Engineer: The target is a DUF6308 family protein from Streptomyces, possibly a single domain of it: ADFIAVATLSVEIPARAVLQVLEPPGRNPYAPLLSKIPVDLDLAAANERHIAEDSPAWSLWQSLRDVDDIGPIGAGNLLARKRPRLLPVYDSVIKKVFERPPTDLTFWSDVRHALRADDHRLVSHLEAARSLAGIGEDIGVLRILDTAAWLHGKDNHF

The starting design is a 90-residue minibinder: DLGDDGSFDELLRRLRRFRRSVSEDSRLRLRLALISVRILSGSRRYRDRAEDVIEDAYEAAADDPDGAEDTLESAIEALLEIADEAAEDA

Structure prediction before any mutation:
């Protein structure tokens, strides 16, 4: 819990922008796209279509990144909060830890690939870490990864 | 000398020096392997071993830049083995 709570502190979305996304004037254009993104699907198990450039998740990210005061990092973090098993956190610390380029269009797929590599070896390590921390399986391994990477970056003064 | 404390920050800076010689995939995988050691380590000895792996890899890559990709692949495997040992000890 404390481990995951630290990761959520990196969300930099002002309350006004959140209200604009959740309760826009007139119709809510984001709810239909959000409803097409599975709630309980883990990134490592997901078919790539769920995060591809033609996916509902990608379409929603594109729509959100153009909202005033959200931008591409804020949009990514908002989606990671709504679909915490599927979409990784993407903030300034994570970006530095993983040396992401200024324009980063492949982060979701790159993380998916890394989780699946070597017969899911990274997933196994994250599951062991979750167990050691006493965190329940209701918290997906993607949040364990995001929190560990964030803590690693802070220990290295990112 | 405080920057030479052997922290992961200095090791990460050294990785950037080989950016053109080493694929982005290898750099990501190396960083994830380091993180795996960190989150599974119950003792400092695992972290010390991981730092030695990285130091040795940089020395080897500096001596043979054309082989830097292969050097980092070997370092990734070594770090993953350390993480496996740390998980078993947990």
């Amino acid at each position: 819990a404390d481990f995951i709570a630290v990761a959520t502190l990196s969300v930099e979305i002002p309350a006004r922008a959140v209200l604009q996304v959740l309760e826009p004037p007139g119709r809510n254009p984001y709810a239909p796209l959000l409803s097409k993104i599975p709630v309980d699907l883990d990134l490592a198990a997901a078919n790539e279509r769920h995060i591809a450039e033609d996916s509902p998740a990608w379409s929603l990210w594109q729509s959100l990144r153009d909202v005033d005061d959200i931008g591409p990092i804020g949009a990514g973090n908002l989606l990671a909060r709504k679909r915490p098993r599927l979409l990784p956190v993407y903030d300034s610390v994570i970006k530095k830890v993983f040396e992401r380029p200024p324009t980063d269009l492949t982060f979701w797929s790159d993380v998916r690939h890394a989780l699946r590599a070597d017969d899911h070896r990274l997933v196994s390590h994250l599951e062991a870490a979750r167990s050691l921390a006493g965190i329940g399986e209701d918290i997906g391994v993607l949040r364990i990864l995001d929190t560990a990477a964030w803590l690693h970056g802070k220990d290295n003064h990112f | 000398d405080l920057g030479d404390d052997g922290s992961f920050d200095e090791l990460l800076r050294r990785l950037r020096r080989f950016r053109r010689s080493v694929s982005e995939d290898s750099r990501l995988r190396l960083r994830l392997a380091l993180i795996s050691v960190r989150i599974l380590s119950g003792s400092r000895r695992y972290r010390d071993r991981a730092e030695d792996v990285i130091e040795d890899a940089y020395e080897a890559a500096a001596d043979d830049p054309d082989g830097a990709e292969d050097t980092l692949e070997s370092a990734i495997e070594a770090l993953l083995e350390i993480a496996d040992e740390a998980a078993e000890d947990a």

How does it sit?

Analyst: Every structure and outcome here is a computed view of the interface, not a laboratory measurement. Binder helix 2 lays L28, L32, I35, I39 and L40 along a largely nonpolar target surface that includes F98, L122, A129 and A148. Helix 4 meets the target's R121 and H125, while helix 1 reaches its E99 and N156.

Engineer: What does L28->R/I35->S do to the binder?

Analyst: Predicted affinity falls sharply. Both helix 2 residues originally rest against target F98, with I35 also covering target A148 and A149. The variant has no reliable placement, plausibly because charged and polar groups replace nonpolar packing.

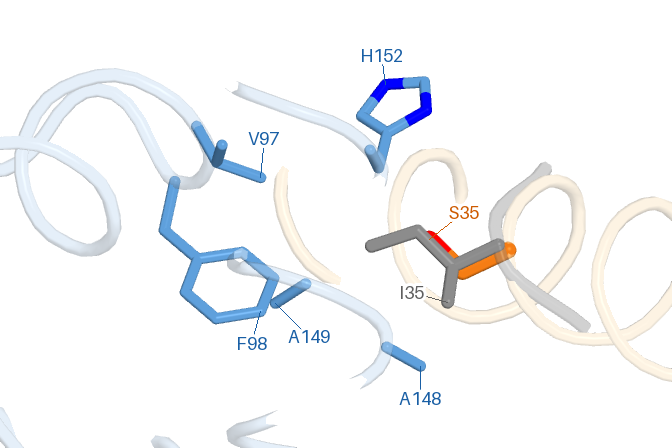
I35->S near target F98, A148 and A149, with the old side chain gray, the new one orange and target residues blue. Dashes in these pictures mark polar contacts in a single prediction; some don't hold up in repeat predictions, and the text doesn't count them.

Engineer: What about F8->H/A90->V?

Analyst: This is expected to be a much weaker binder. Position 8 in helix 1 has no steady target contact either way, and terminal residue 90 keeps touching target L132. Binder D9 loses target N156, and binder R16 loses its salt bridge to target E99, so helix 1 may shift.

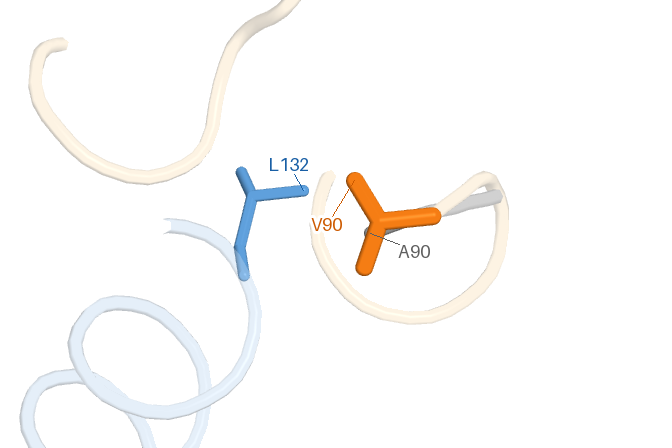
A90->V beside target L132.

Engineer: And I35->S/D84->E?

Analyst: Predicted binding is far weaker, with no dependable pose. Serine lacks the bulk that I35 sets against target F98. Glutamate keeps the charge of D84 in helix 4, but its length may disturb the links to target R121 and H125. Either edit could be responsible.

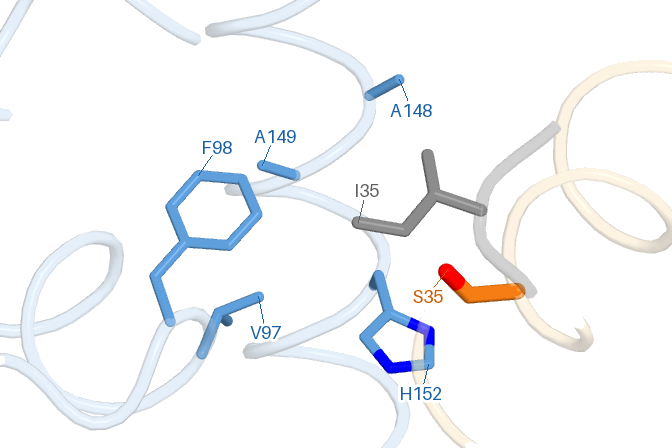
I35->S among target F98, A148, A149 and H152.

Engineer: How does E24->L/L80->W fare?

Analyst: Predicted affinity is about unchanged, so the start remains the running best. In helix 2, position 24 trades a salt bridge with target R100 for contact with P101. In helix 4, tryptophan keeps target R121, adds L122 and H125, and hydrogen-bonds to D118. The broader contact brings no net gain.

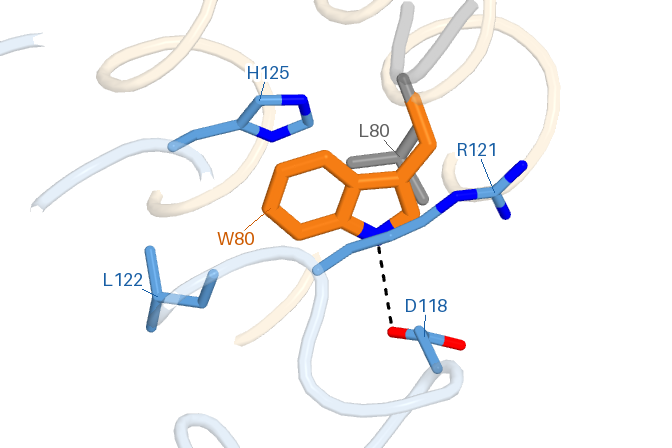
L80->W with target D118, R121, L122 and H125.

Engineer: What happens with L28->M/L40->I?

Analyst: Predicted affinity drops steeply. Binder L28 normally touches target F98 and D110, and binder L40 touches target H125, A128 and A129. Both replacements are hydrophobic, yet the pose becomes uncertain, suggesting that shape matters at one or both sites.

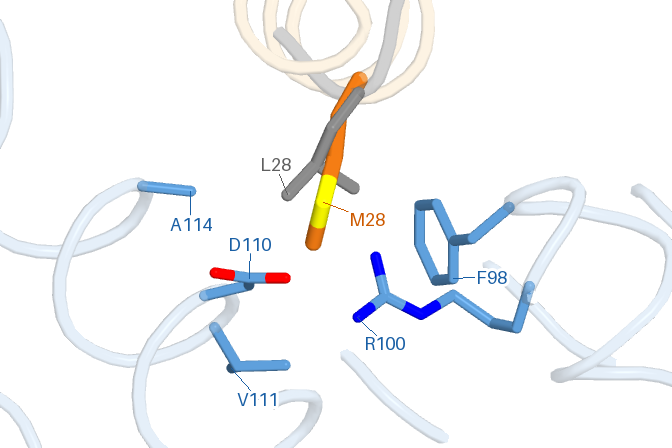
L28->M near target F98, R100 and D110.

Engineer: And D9->N/R31->L?

Analyst: The variant is expected to bind much more weakly, and its placement is unclear. D9 in helix 1 originally touches target N156, while R31 in helix 2 lies against target F98 and pairs with E99. Leucine cannot form that salt bridge, which may contribute.

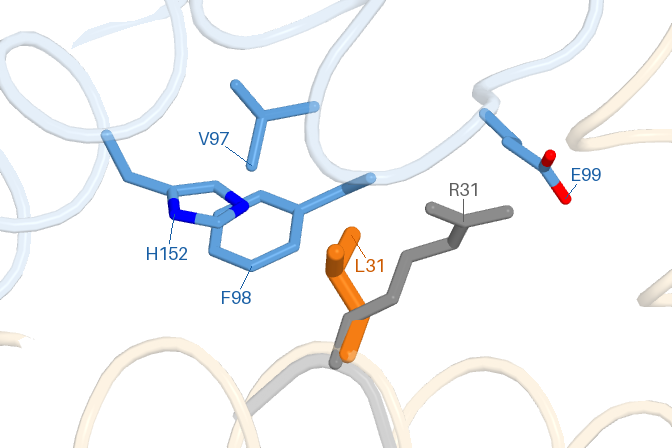
R31->L near target V97, F98 and E99.

Engineer: What does F8->T/S36->L give?

Analyst: Much weaker predicted binding, without a trustworthy pose. S36 in helix 2 hydrogen-bonds to target H125, which a leucine side chain cannot do. Binder F8 has no steady target contact, but replacing it might affect the binder's own fold.

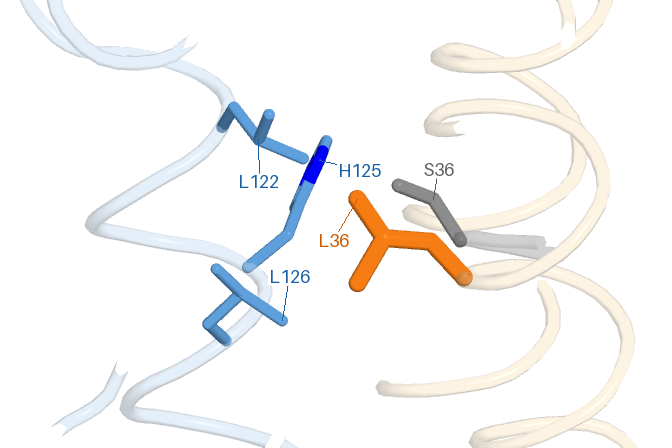
S36->L beside target L122, H125 and L126.

Engineer: How about L28->R/S36->A?

Analyst: Predicted affinity falls a long way. Arginine brings charge where leucine meets target F98, and alanine removes the hydroxyl that bonds to target H125. Both are plausible costs, though the new arrangement is too uncertain to read.

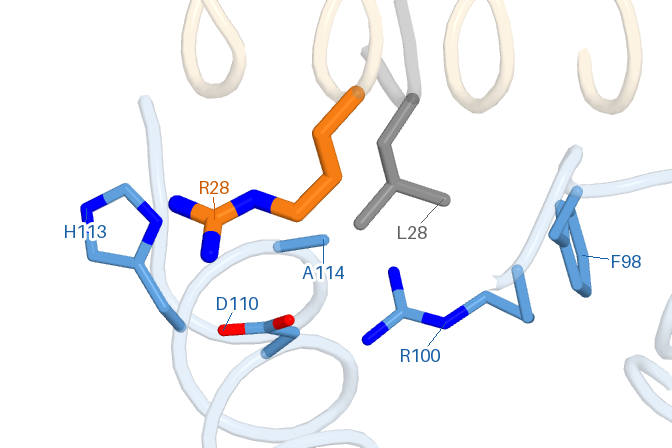
L28->R near target F98, R100 and D110.

Engineer: And L40->I/E77->D?

Analyst: This is expected to be a far weaker binder, with no settled pose. Isoleucine branches nearer the backbone and may fit poorly against target H125, A128 and A129. Aspartate shortens the helix 4 side chain that pairs with target R121. Even conservative edits can be costly together.

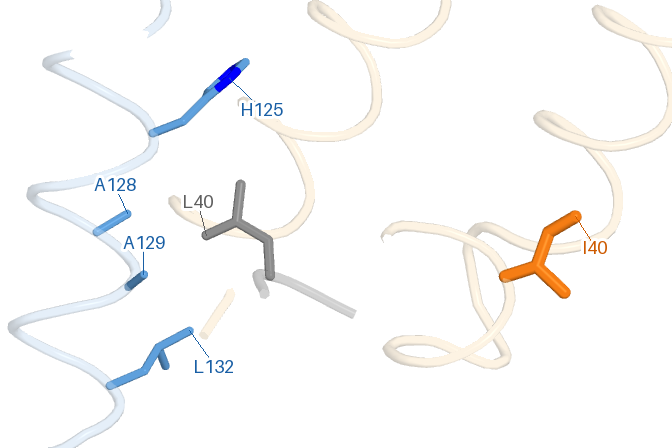
L40->I facing target H125, A128, A129 and L132.

Engineer: What comes of S36->Q/A83->T?

Analyst: Predicted binding is much weaker. S36 in helix 2 and A83 in helix 4 are small residues that both contact target H125. Enlarging them may crowd that histidine, although no reliable pose confirms it.

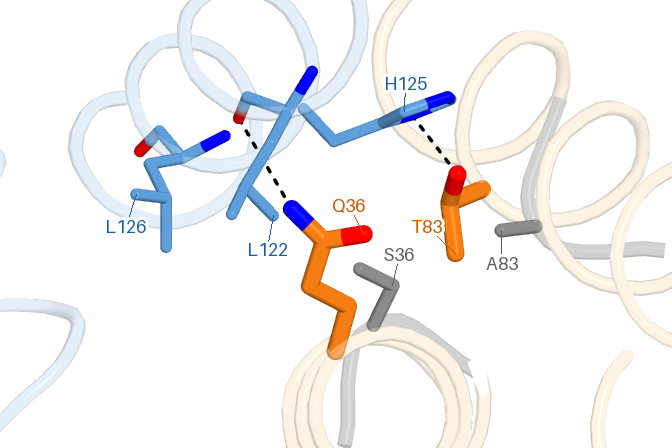
S36->Q/A83->T around target L122, H125 and L126.

Engineer: What about L28->H/I35->H?

Analyst: Predicted affinity falls heavily, and the binder cannot be placed with confidence. Two aliphatic neighbors of target F98 become polar rings, which probably match this nonpolar patch less well.

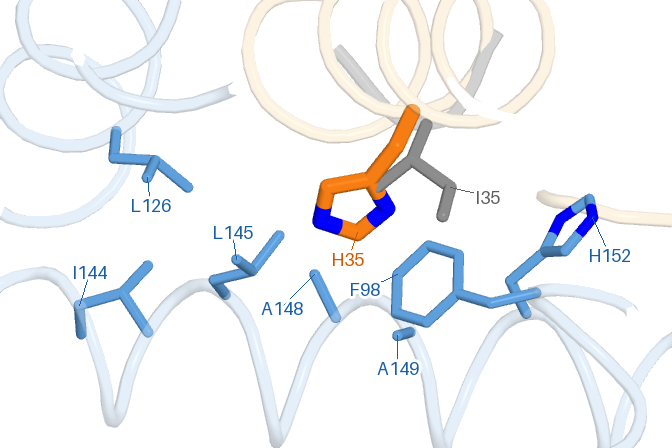
I35->H among target F98, L145, A148 and A149.

Engineer: How does L40->T/E77->R compare?

Analyst: Predicted binding is far weaker. Threonine still touches target H125 but loses A128 and A129. Arginine at 77 gives up the salt bridge to target R121 and finds no steady partner. Lost packing, reversed charge or both could explain it.

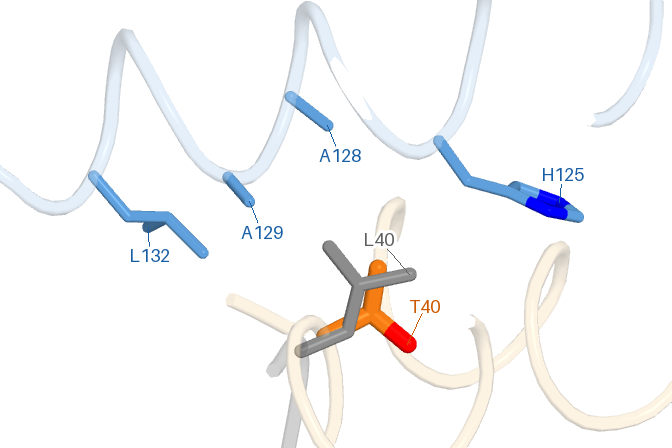
L40->T near target H125, A128 and A129.

Engineer: And L12->N/D84->W?

Analyst: A much weaker binder is expected, with its position unresolved. L12 in helix 1 only grazes target E99 and H152, whereas binder D84 forms a salt bridge with target R121 and a hydrogen bond with H125. A bulky neutral ring may disrupt that arrangement, though the asparagine could also matter.

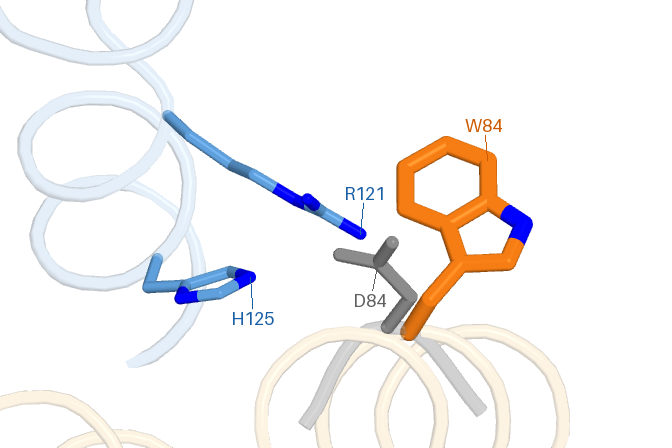
D84->W beside target R121 and H125.

Engineer: What does L12->K/D25->R do?

Analyst: Predicted affinity rises, and this becomes the running best, with both edits kept. D25 in helix 2 hydrogen-bonds to target H113. Arginine lies against that histidine, hydrogen-bonds to target S109 and forms a salt bridge with D110. Binder K12 has no steady target contact.

Elsewhere, binder R29 and L80 gain packing, while the helix 1 links to target N156 and the salt bridge from binder R16 disappear. Matching the charge of target D110 is a likely benefit, but the two edits are not separated.

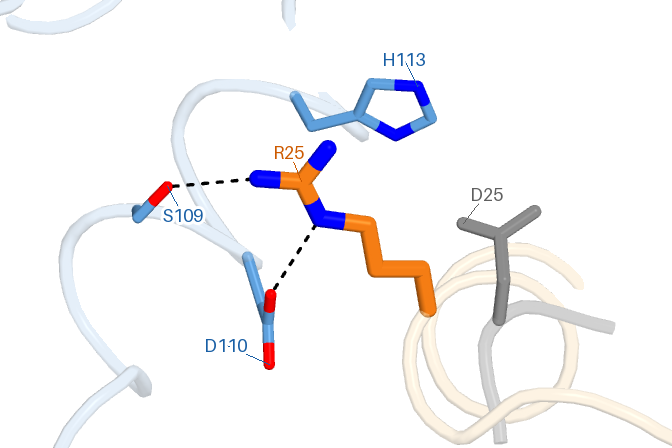
D25->R with target S109, D110 and H113.

Engineer: How about K12->Q/E24->D?

Analyst: This is expected to be a stronger binder, and both edits pass into the running best. Beforehand, binder E24 touches target P101 and sits near the like charge of D110. The shorter aspartate keeps the proline contact, avoids that close approach and makes a backbone hydrogen bond with target R100. Reduced repulsion may help. Binder Q12 has no steady target contact, though an indirect effect is possible.

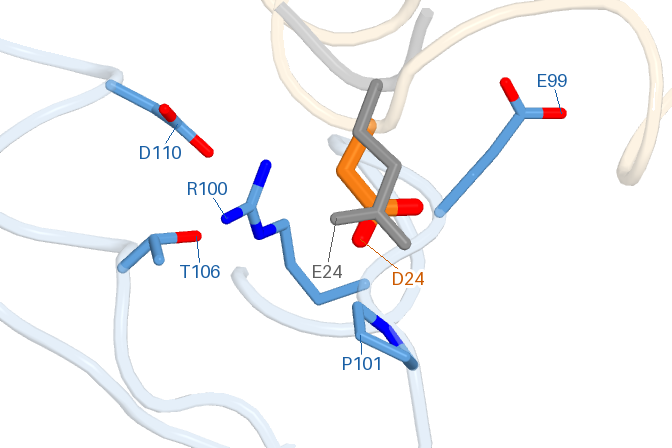
E24->D near target R100, P101 and D110.

Engineer: And L80->G/E81->L?

Analyst: Predicted binding stays about level, so neither helix 4 edit is kept. Glycine gives up leucine's packing against target D118, R121, L122 and H125, and position 81 only brushes target R121 either way. That packing appears dispensable here.

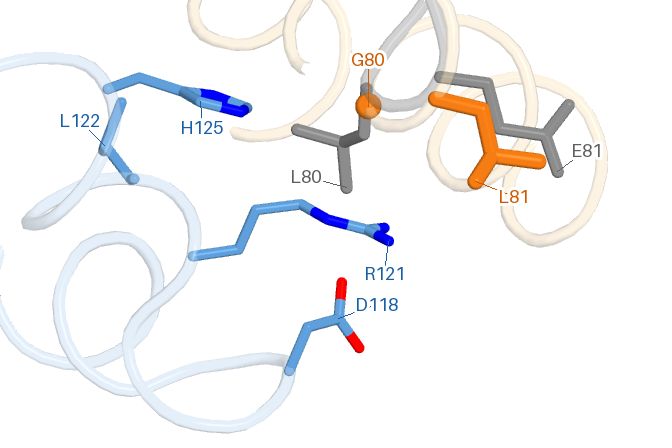
L80->G/E81->L opposite target D118, R121, L122 and H125.

Engineer: What happens with I35->E/L80->K?

Analyst: Predicted affinity falls, and the running best stands. Glutamate keeps target F98 and A149 and adds a hydrogen bond to H152, but loses A148. Lysine pairs with target D118 and loses L122, while binder E73 comes near the like charge of target D118. The cost of placing a charge in the nonpolar patch may outweigh the new polar bonds.

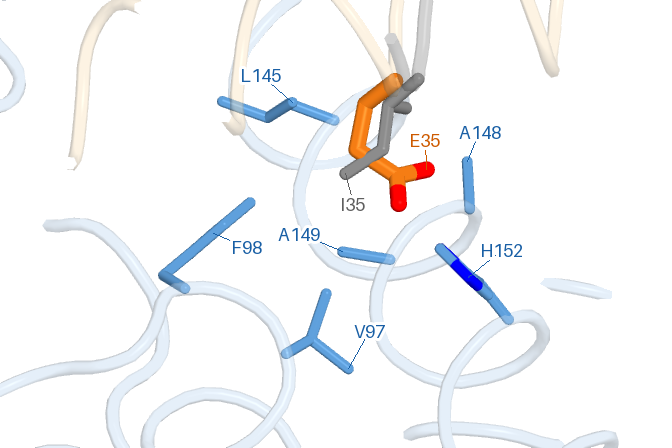
I35->E among target F98, A148, A149 and H152.

Engineer: What about R31->Q/L32->F?

Analyst: Predicted affinity is roughly the same, and these helix 2 edits are not kept. Glutamine retains target F98 but loses the E99 salt bridge, so that bridge seems optional in this setting. Phenylalanine leaves target F98, keeps L122 and L145, and adds A114, L115 and L126. Binder S36 also regains its hydrogen bond to target H125. Gains and losses may cancel.

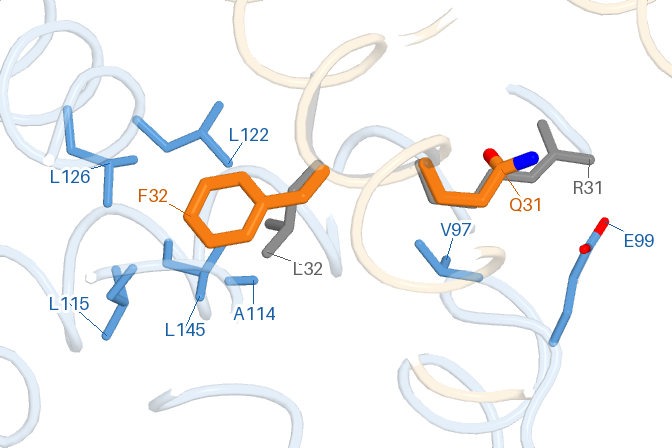
R31->Q/L32->F with target E99, A114, L115, L122, L126 and L145.

Engineer: Which design is best overall?

Analyst: The one carrying L12->Q/E24->D/D25->R relative to the start. Its predicted binding is far stronger, and its interface is modelled with confidence: DLGDDGSFDELQRRLRRFRRSVSDRSRLRLRLALISVRILSGSRRYRDRAEDVIEDAYEAAADDPDGAEDTLESAIEALLEIADEAAEDA

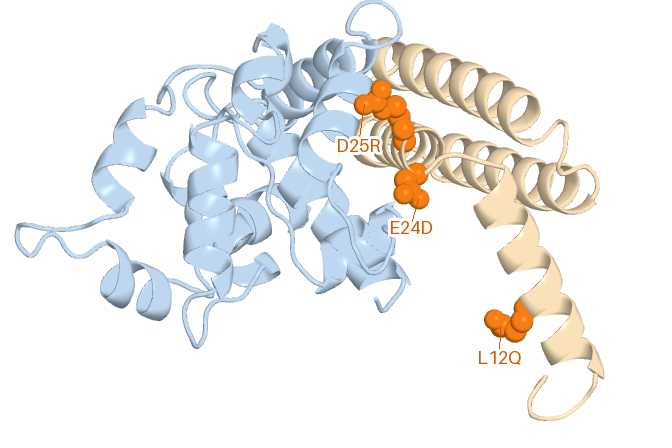
The final complex, with the target pale blue, the binder pale orange and the side chains from L12->Q/E24->D/D25->R as orange spheres.

Engineer: What does this target want from a binder?

Analyst: The predictions favor a hydrophobic face on helix 2: leucine at 28 and isoleucine at 35 around target F98, leucine or possibly phenylalanine at 32, and leucine at 40 against target H125, A128 and A129. Binder I39 completes that face, though no edit probes it. Beside target H125, they favor keeping the binder's small S36 and A83.

Around this core, they favor complementary charges: binder R25 by target D110, binder R27 by target E99, binder R38 by target D155, and binder E77 and D84 by target R121. A short aspartate at 24 appears to suit the target's loop at R100 and P101, while binder position 80 tolerates very different sizes.

They disfavor polar or charged replacements in the nonpolar face, extra bulk at binder 36 and 83, and possibly the loss of binder F8. Because every variant changes two residues, these preferences for single positions remain inferences.